User: How does a nanobody cover a helical surface where oily side chains lie among charged and polar ones? The target is acyl carrier protein from Sphingomonadales.

Target sequence: MPVVTIEQLGEIVRDVFDDEVAEITEETTARDVEGWDSLNHIRFMVTVEQRFNVRFTSREVESLHNVGDLLKALNSKSPS

Starting nanobody: QVQLVESGGGSVQAGGSLRLSCAASGSINDNFIWGWFRQAPGKEREGVAALHDGRGLTYYANSVKGRFTVSLDNAKNTVYLQMNSLKPEDTALYYCAAQRIRMTGSTVTPLEVYWGQGTQVTVSA

Model: It has to bury the oily groups while leaving the polar ones a partner or access to water. Here the binder's CDR2 and CDR3 loops make most of the contacts, with help from CDR1 and the framework. All structures and binding outcomes are computed estimates, and none has been measured. Numbering is sequential along each chain, not an antibody scheme. Each round is compared with the reference, the best design so far.

User: The binder's A50, in CDR2, rests on target S38. Does A to T at position 50 make it a weaker binder?

Model: Yes, it is predicted to be weaker. Threonine hydrogen-bonds to S38 and reaches target L39 and I42, but binder G56 loses its backbone hydrogen bond to target S58. The branched side chain may nudge CDR2 out of place.

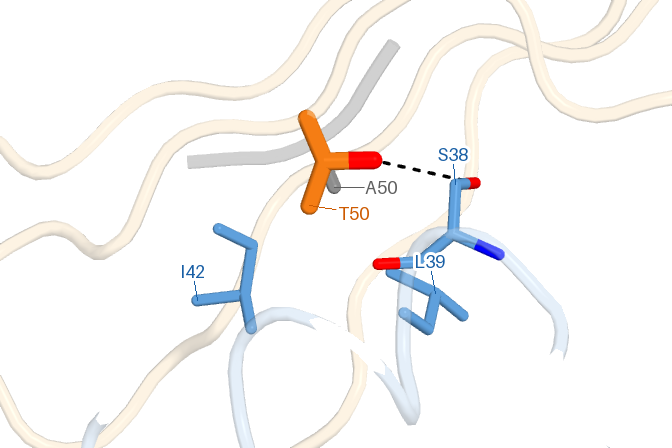
A to T at position 50 beside target S38, L39 and I42, with the old side chain gray, the new orange and target residues blue. Dashes in these pictures mark polar contacts in a single prediction; only those that persist from model to model count as bonds in the text.

User: I'm thinking about V to L at position 113, a CDR3 site with no steady target contact. Worth it?

Model: Probably, yes. A gain in binding is predicted, and this becomes the reference. Leucine just reaches target L39, so its extra length may help cover that oily side chain.

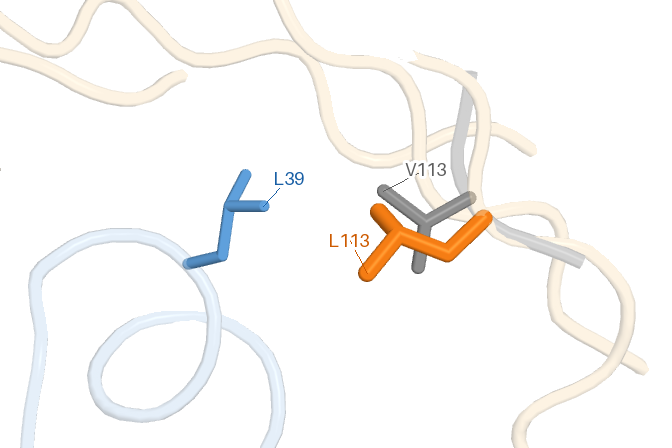
V to L at position 113, with target L39.

User: Binder I101, in CDR3, grazes target R43 and V46. True or false: I to V at position 101 would outperform the reference.

Model: False, it is predicted to underperform. Valine grazes only R43, and binder R55 and M103 also lose contact with V46. The missing carbon may help support the surrounding loops.

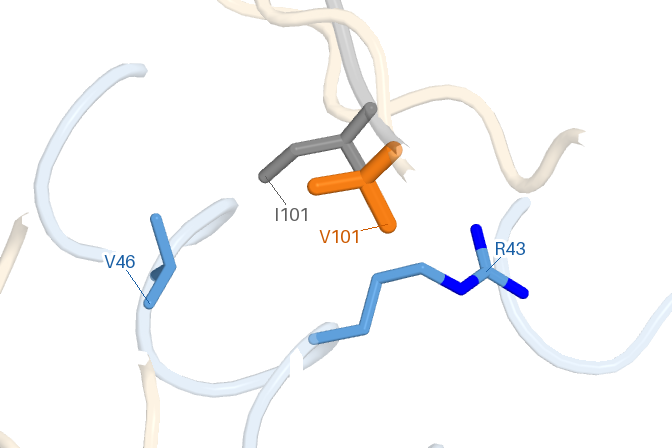
I to V at position 101, with target R43 and V46.

User: Binder P110, in CDR3, lies against target R43. Is P to K at position 110 neutral for binding?

Model: No, it is predicted to be beneficial, and the reference now carries both L113 and K110. Lysine still lies against R43, bringing two positive charges close together, so these contacts do not explain the gain.

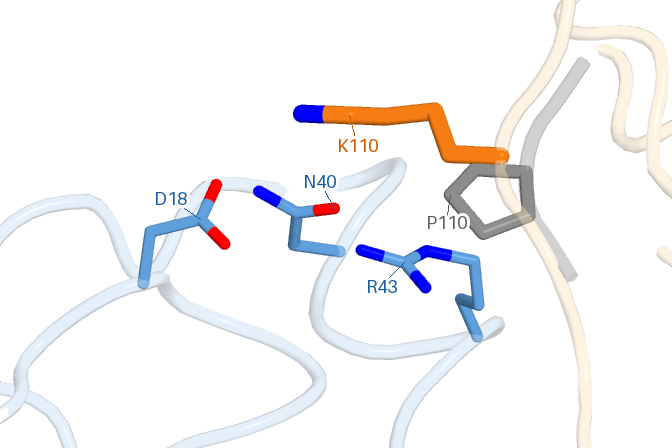
P to K at position 110, with target D18, N40 and R43.

User: Binder I101 now only brushes target R43. Is I to F at position 101 a gain or a loss?

Model: Seemingly a loss, by the prediction. The ring skims target V46 instead, while binder V108 loses its contact there. With valine also falling short, this space probably suits isoleucine's particular shape.

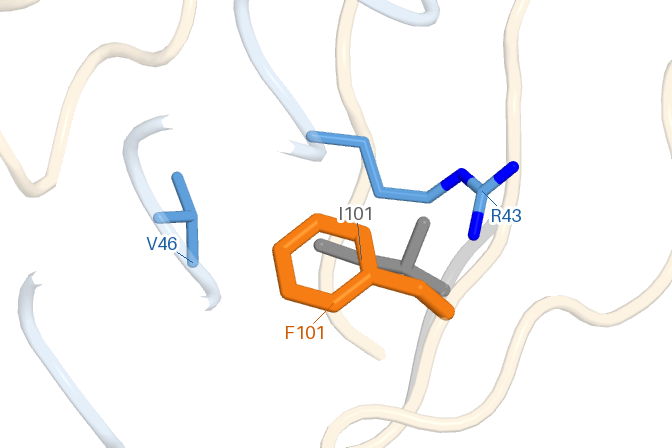
I to F at position 101, with target R43 and V46.

User: Binder G35, in CDR1, is only just in touch with target L39. Would G to V at position 35 weaken binding?

Model: Yes, predicted binding is far weaker. Valine makes no better contact with L39, and the binder shifts on the target, suggesting little room for a branched side chain.

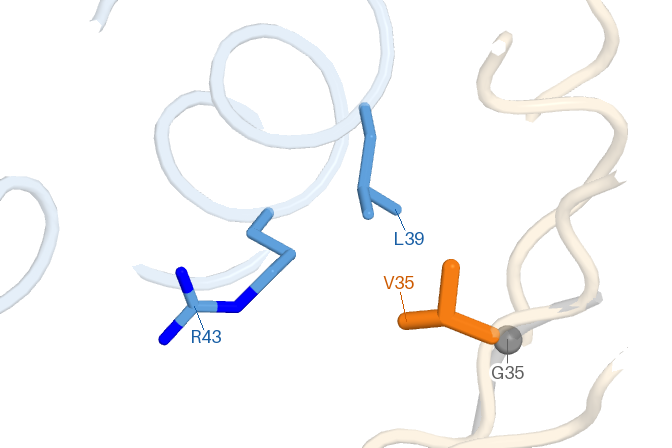
G to V at position 35 near target L39 and R43, with the old binder laid onto the new pose.

User: What about S to L at position 106, where the CDR3 serine meets target R51? Worth trying?

Model: Probably not; binding is predicted to fall sharply. No reliable bound arrangement emerges, so there are no new contacts to read. A small polar residue may suit the loop beside that charged arginine.

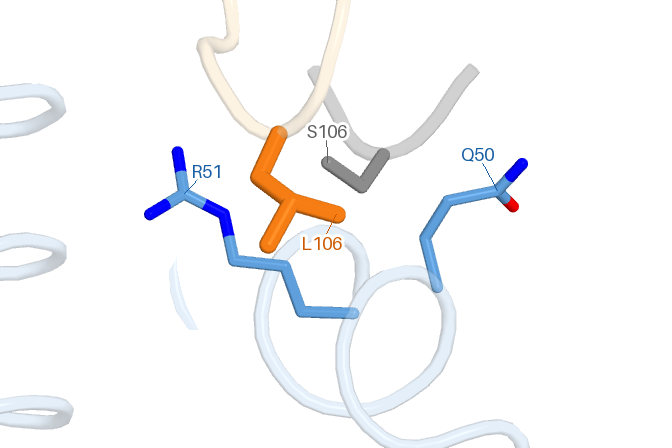
S to L at position 106 near target Q50 and R51, with the variant laid onto the earlier pose.

User: Binder I33, in CDR1, contacts target L39, I42 and R43, while binder L113 grazes L39. True or false: I to V at position 33 with L to H at position 113 would beat the reference.

Model: False, the pair is predicted to do far worse. V33 no longer reaches R43, H113 still grazes L39, and hydrogen bonds from binder R55 and G105 to target Q50 disappear. Poorer hydrophobic cover is a plausible cause, but neither replacement can be blamed separately.

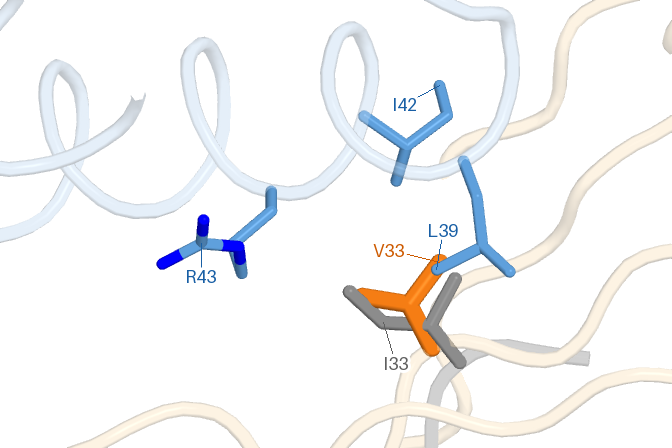
I to V at position 33, with target L39, I42 and R43.

User: Binder L57, in CDR2, sits against target M45. Is L to Y at position 57 a neutral change?

Model: No, it is predicted to be detrimental. Tyrosine keeps M45, adds target I42, V46, F56 and V61, and hydrogen-bonds to E49. However, binder T58 loses a hydrogen bond to target S58, so the ring may gain its contacts at a neighbor's expense.

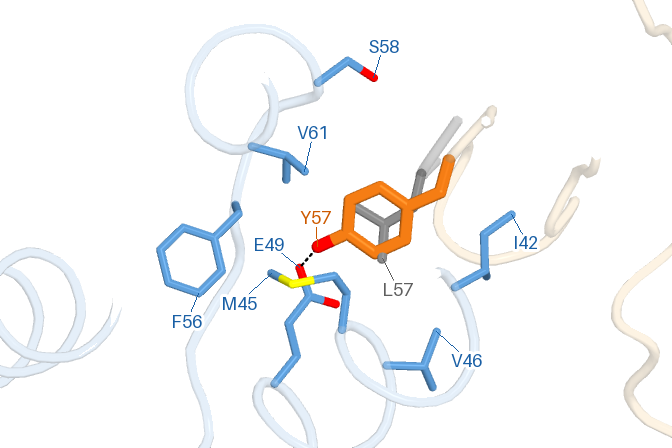
L to Y at position 57, with target I42, M45, V46, E49, F56 and V61.

User: Binder R55, in CDR2, forms a salt bridge with target E49, hydrogen-bonds to Q50, and touches V46 and the target's own R55. With binder L57 still on M45, is R to T at position 55 plus L to T at position 57 a gain or a loss?

Model: The prediction points to a loss. T55 touches only target V46, T57 moves to I42, and binder T58 loses its backbone hydrogen bond to S58. The two short side chains may leave CDR2 less well seated, though their effects cannot be separated.

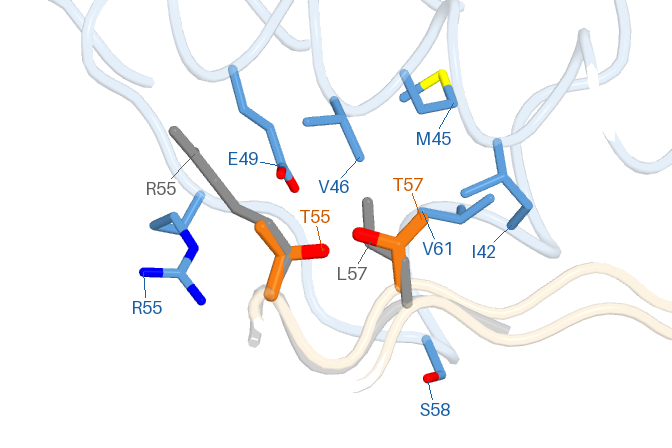
R to T at position 55 and L to T at position 57, with target I42, M45, V46 and E49.

User: Does R to N at position 55, which also removes that salt bridge to target E49, make a weaker binder?

Model: Not weaker, just about equivalent in the prediction, so the reference keeps arginine. Asparagine hydrogen-bonds to E49 and removes the positive charge near target R55. Relief from that repulsion may offset the lost bridge.

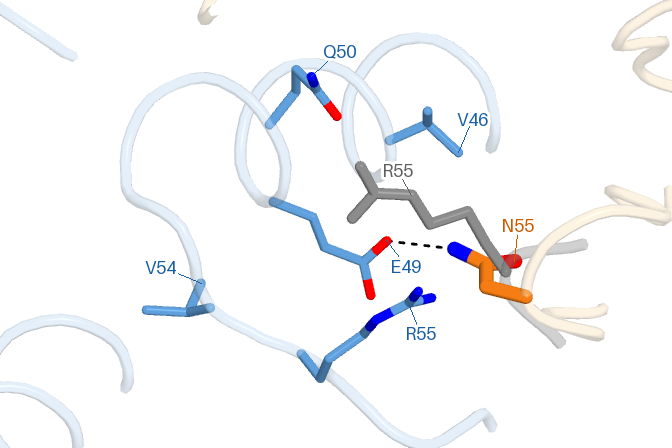
R to N at position 55, with target V46, E49, Q50 and R55.

User: Binder K110 lies against the like-charged target R43. Is K to G at position 110 worth making?

Model: Probably not; a large drop in binding is predicted, and the binder finds no dependable placement. Proline and lysine both give R43 a surface to rest on, whereas glycine offers no side chain and may loosen the loop.

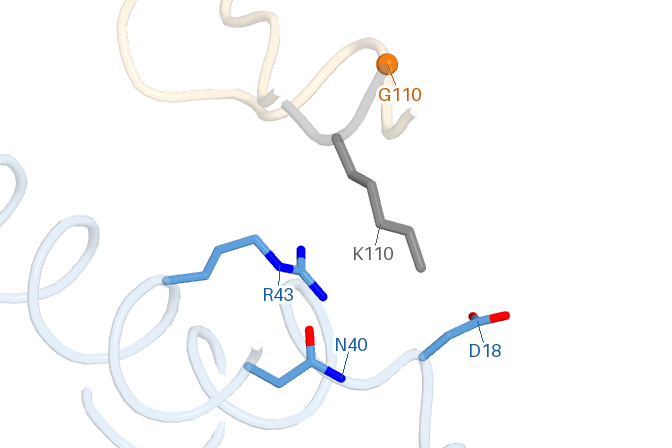
K to G at position 110, with target D18, N40 and R43.

User: Binder H52, in CDR2, contacts target V46, and binder L113 skims L39. True or false: H to Y at position 52 with L to W at position 113 would outperform the reference.

Model: False, it is expected to underperform. Y52 stays on V46 and W113 presses against target L39 and N40, but binder R55 loses its hydrogen bond to Q50 and some packing. Added bulk may disturb the fit, with either replacement potentially responsible.

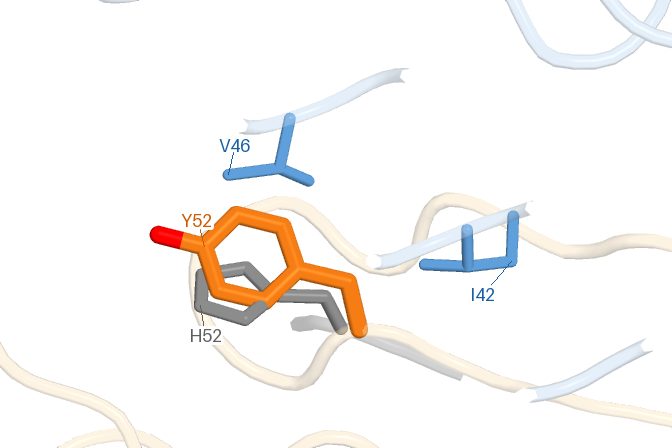
H to Y at position 52, with target I42 and V46.

User: Binder V108, in CDR3, nestles against target R43, V46 and T47, with a backbone hydrogen bond to R43. Is V to E at position 108 neutral?

Model: No, it is predicted to be highly detrimental. Glutamate forms a salt bridge with R43 and a hydrogen bond with T47, but the V46 contact and the backbone bond vanish, as do hydrogen bonds to target Q50. This spot probably needs snug nonpolar packing more than charge pairing.

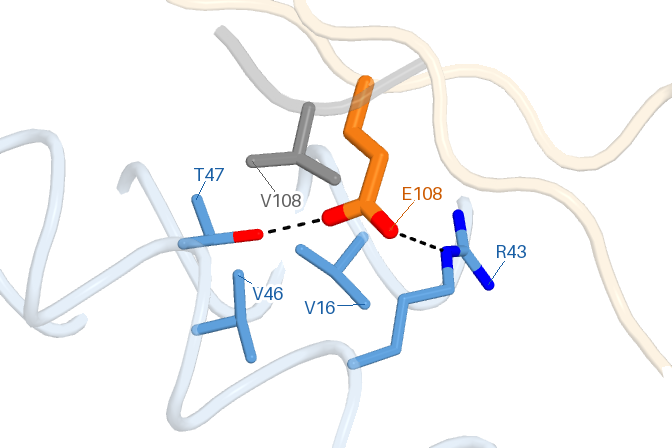
V to E at position 108, with target R43, V46 and T47.

User: In CDR2, binder H52 rests on target V46 and binder G54 brushes target R55. Is H to F at position 52 with G to I at position 54 a gain or a loss?

Model: Seemingly a gain in predicted binding, and both enter the reference. F52 stays on V46, I54 has no lasting target contact, and binder Y59 now reaches target V61. A nonpolar ring may suit V46 better, or isoleucine may reshape the loop; neither is tested alone.

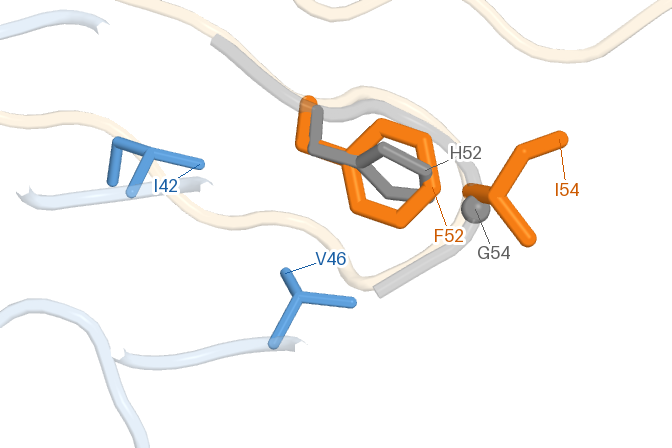
H to F at position 52 and G to I at position 54, with target I42 and V46.

User: Binder I101 still only grazes target R43. Does I to G at position 101 weaken binding?

Model: Yes, by a wide margin in the prediction, which yields no trustworthy complex. Together with the valine and phenylalanine results, this suggests that isoleucine shapes CDR3 more than it grips the target.

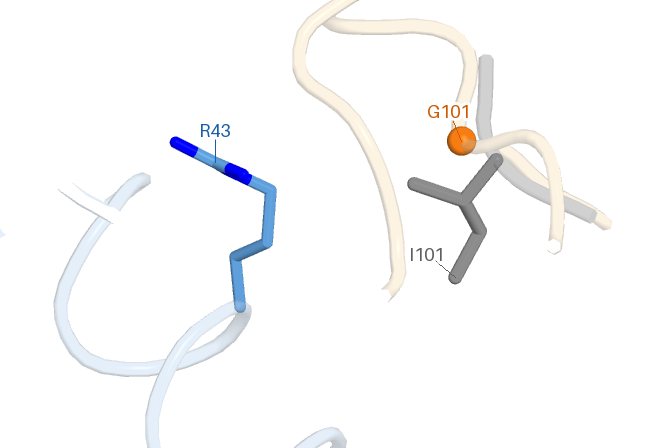
I to G at position 101, with target R43.

User: I'm considering Q to L at position 99, where the CDR3 glutamine leans on target L39. Worth it?

Model: Probably not; predicted binding falls steeply, and no convincing binding mode remains. Leucine looks like a natural partner for L39, but glutamine's shape or polar tip may help organize the loop.

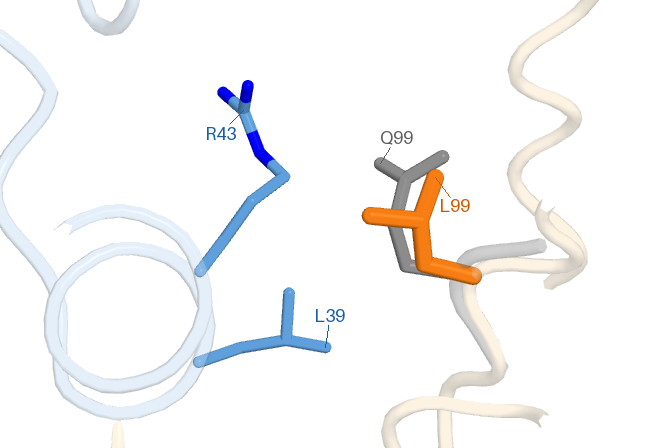
Q to L at position 99 near target L39 and R43, with the variant laid onto the earlier pose.

User: Which design comes out best overall?

Model: It carries V to L at position 113, P to K at position 110, H to F at position 52 and G to I at position 54. It is predicted to bind far better than the start, with a confidently modelled interface.

Final sequence: QVQLVESGGGSVQAGGSLRLSCAASGSINDNFIWGWFRQAPGKEREGVAALFDIRGLTYYANSVKGRFTVSLDNAKNTVYLQMNSLKPEDTALYYCAAQRIRMTGSTVTKLELYWGQGTQVTVSA

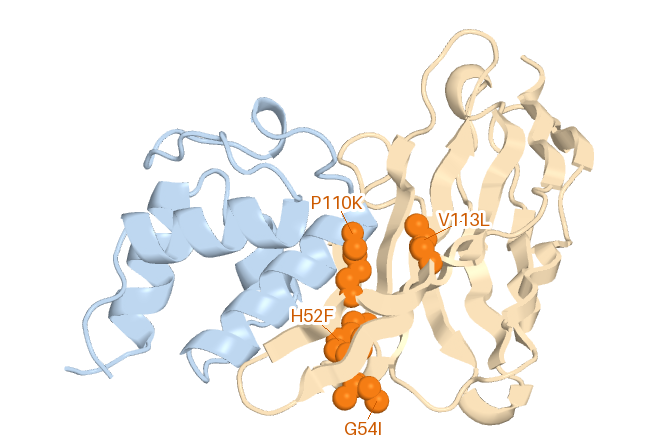
The whole final complex, with the target pale blue, the binder pale orange and the changed side chains as orange spheres.

User: So what does this target want from a binder?

Model: The predictions favor well-fitted cover over target L39, I42 and V46, supplied by hydrophobic binder residues I33, F37, F52 and V108, along with Y59 and Q99. Around that patch, binder G56 and T58 hydrogen-bond to target S58, and G105 to target Q50. Binder position 55 can meet target E49 with arginine or asparagine. Binder K110 rests on target R43 and, in the final model, forms a salt bridge with D18, which may explain its advantage.

They also favor keeping binder positions 35, 50 and 106 small, with isoleucine at 101 and leucine at 57 and 113. The replacements to avoid are glycine at 101 or 110, leucine at 99, negative charge at 108, and bulk that gains contacts while disrupting neighboring hydrogen bonds.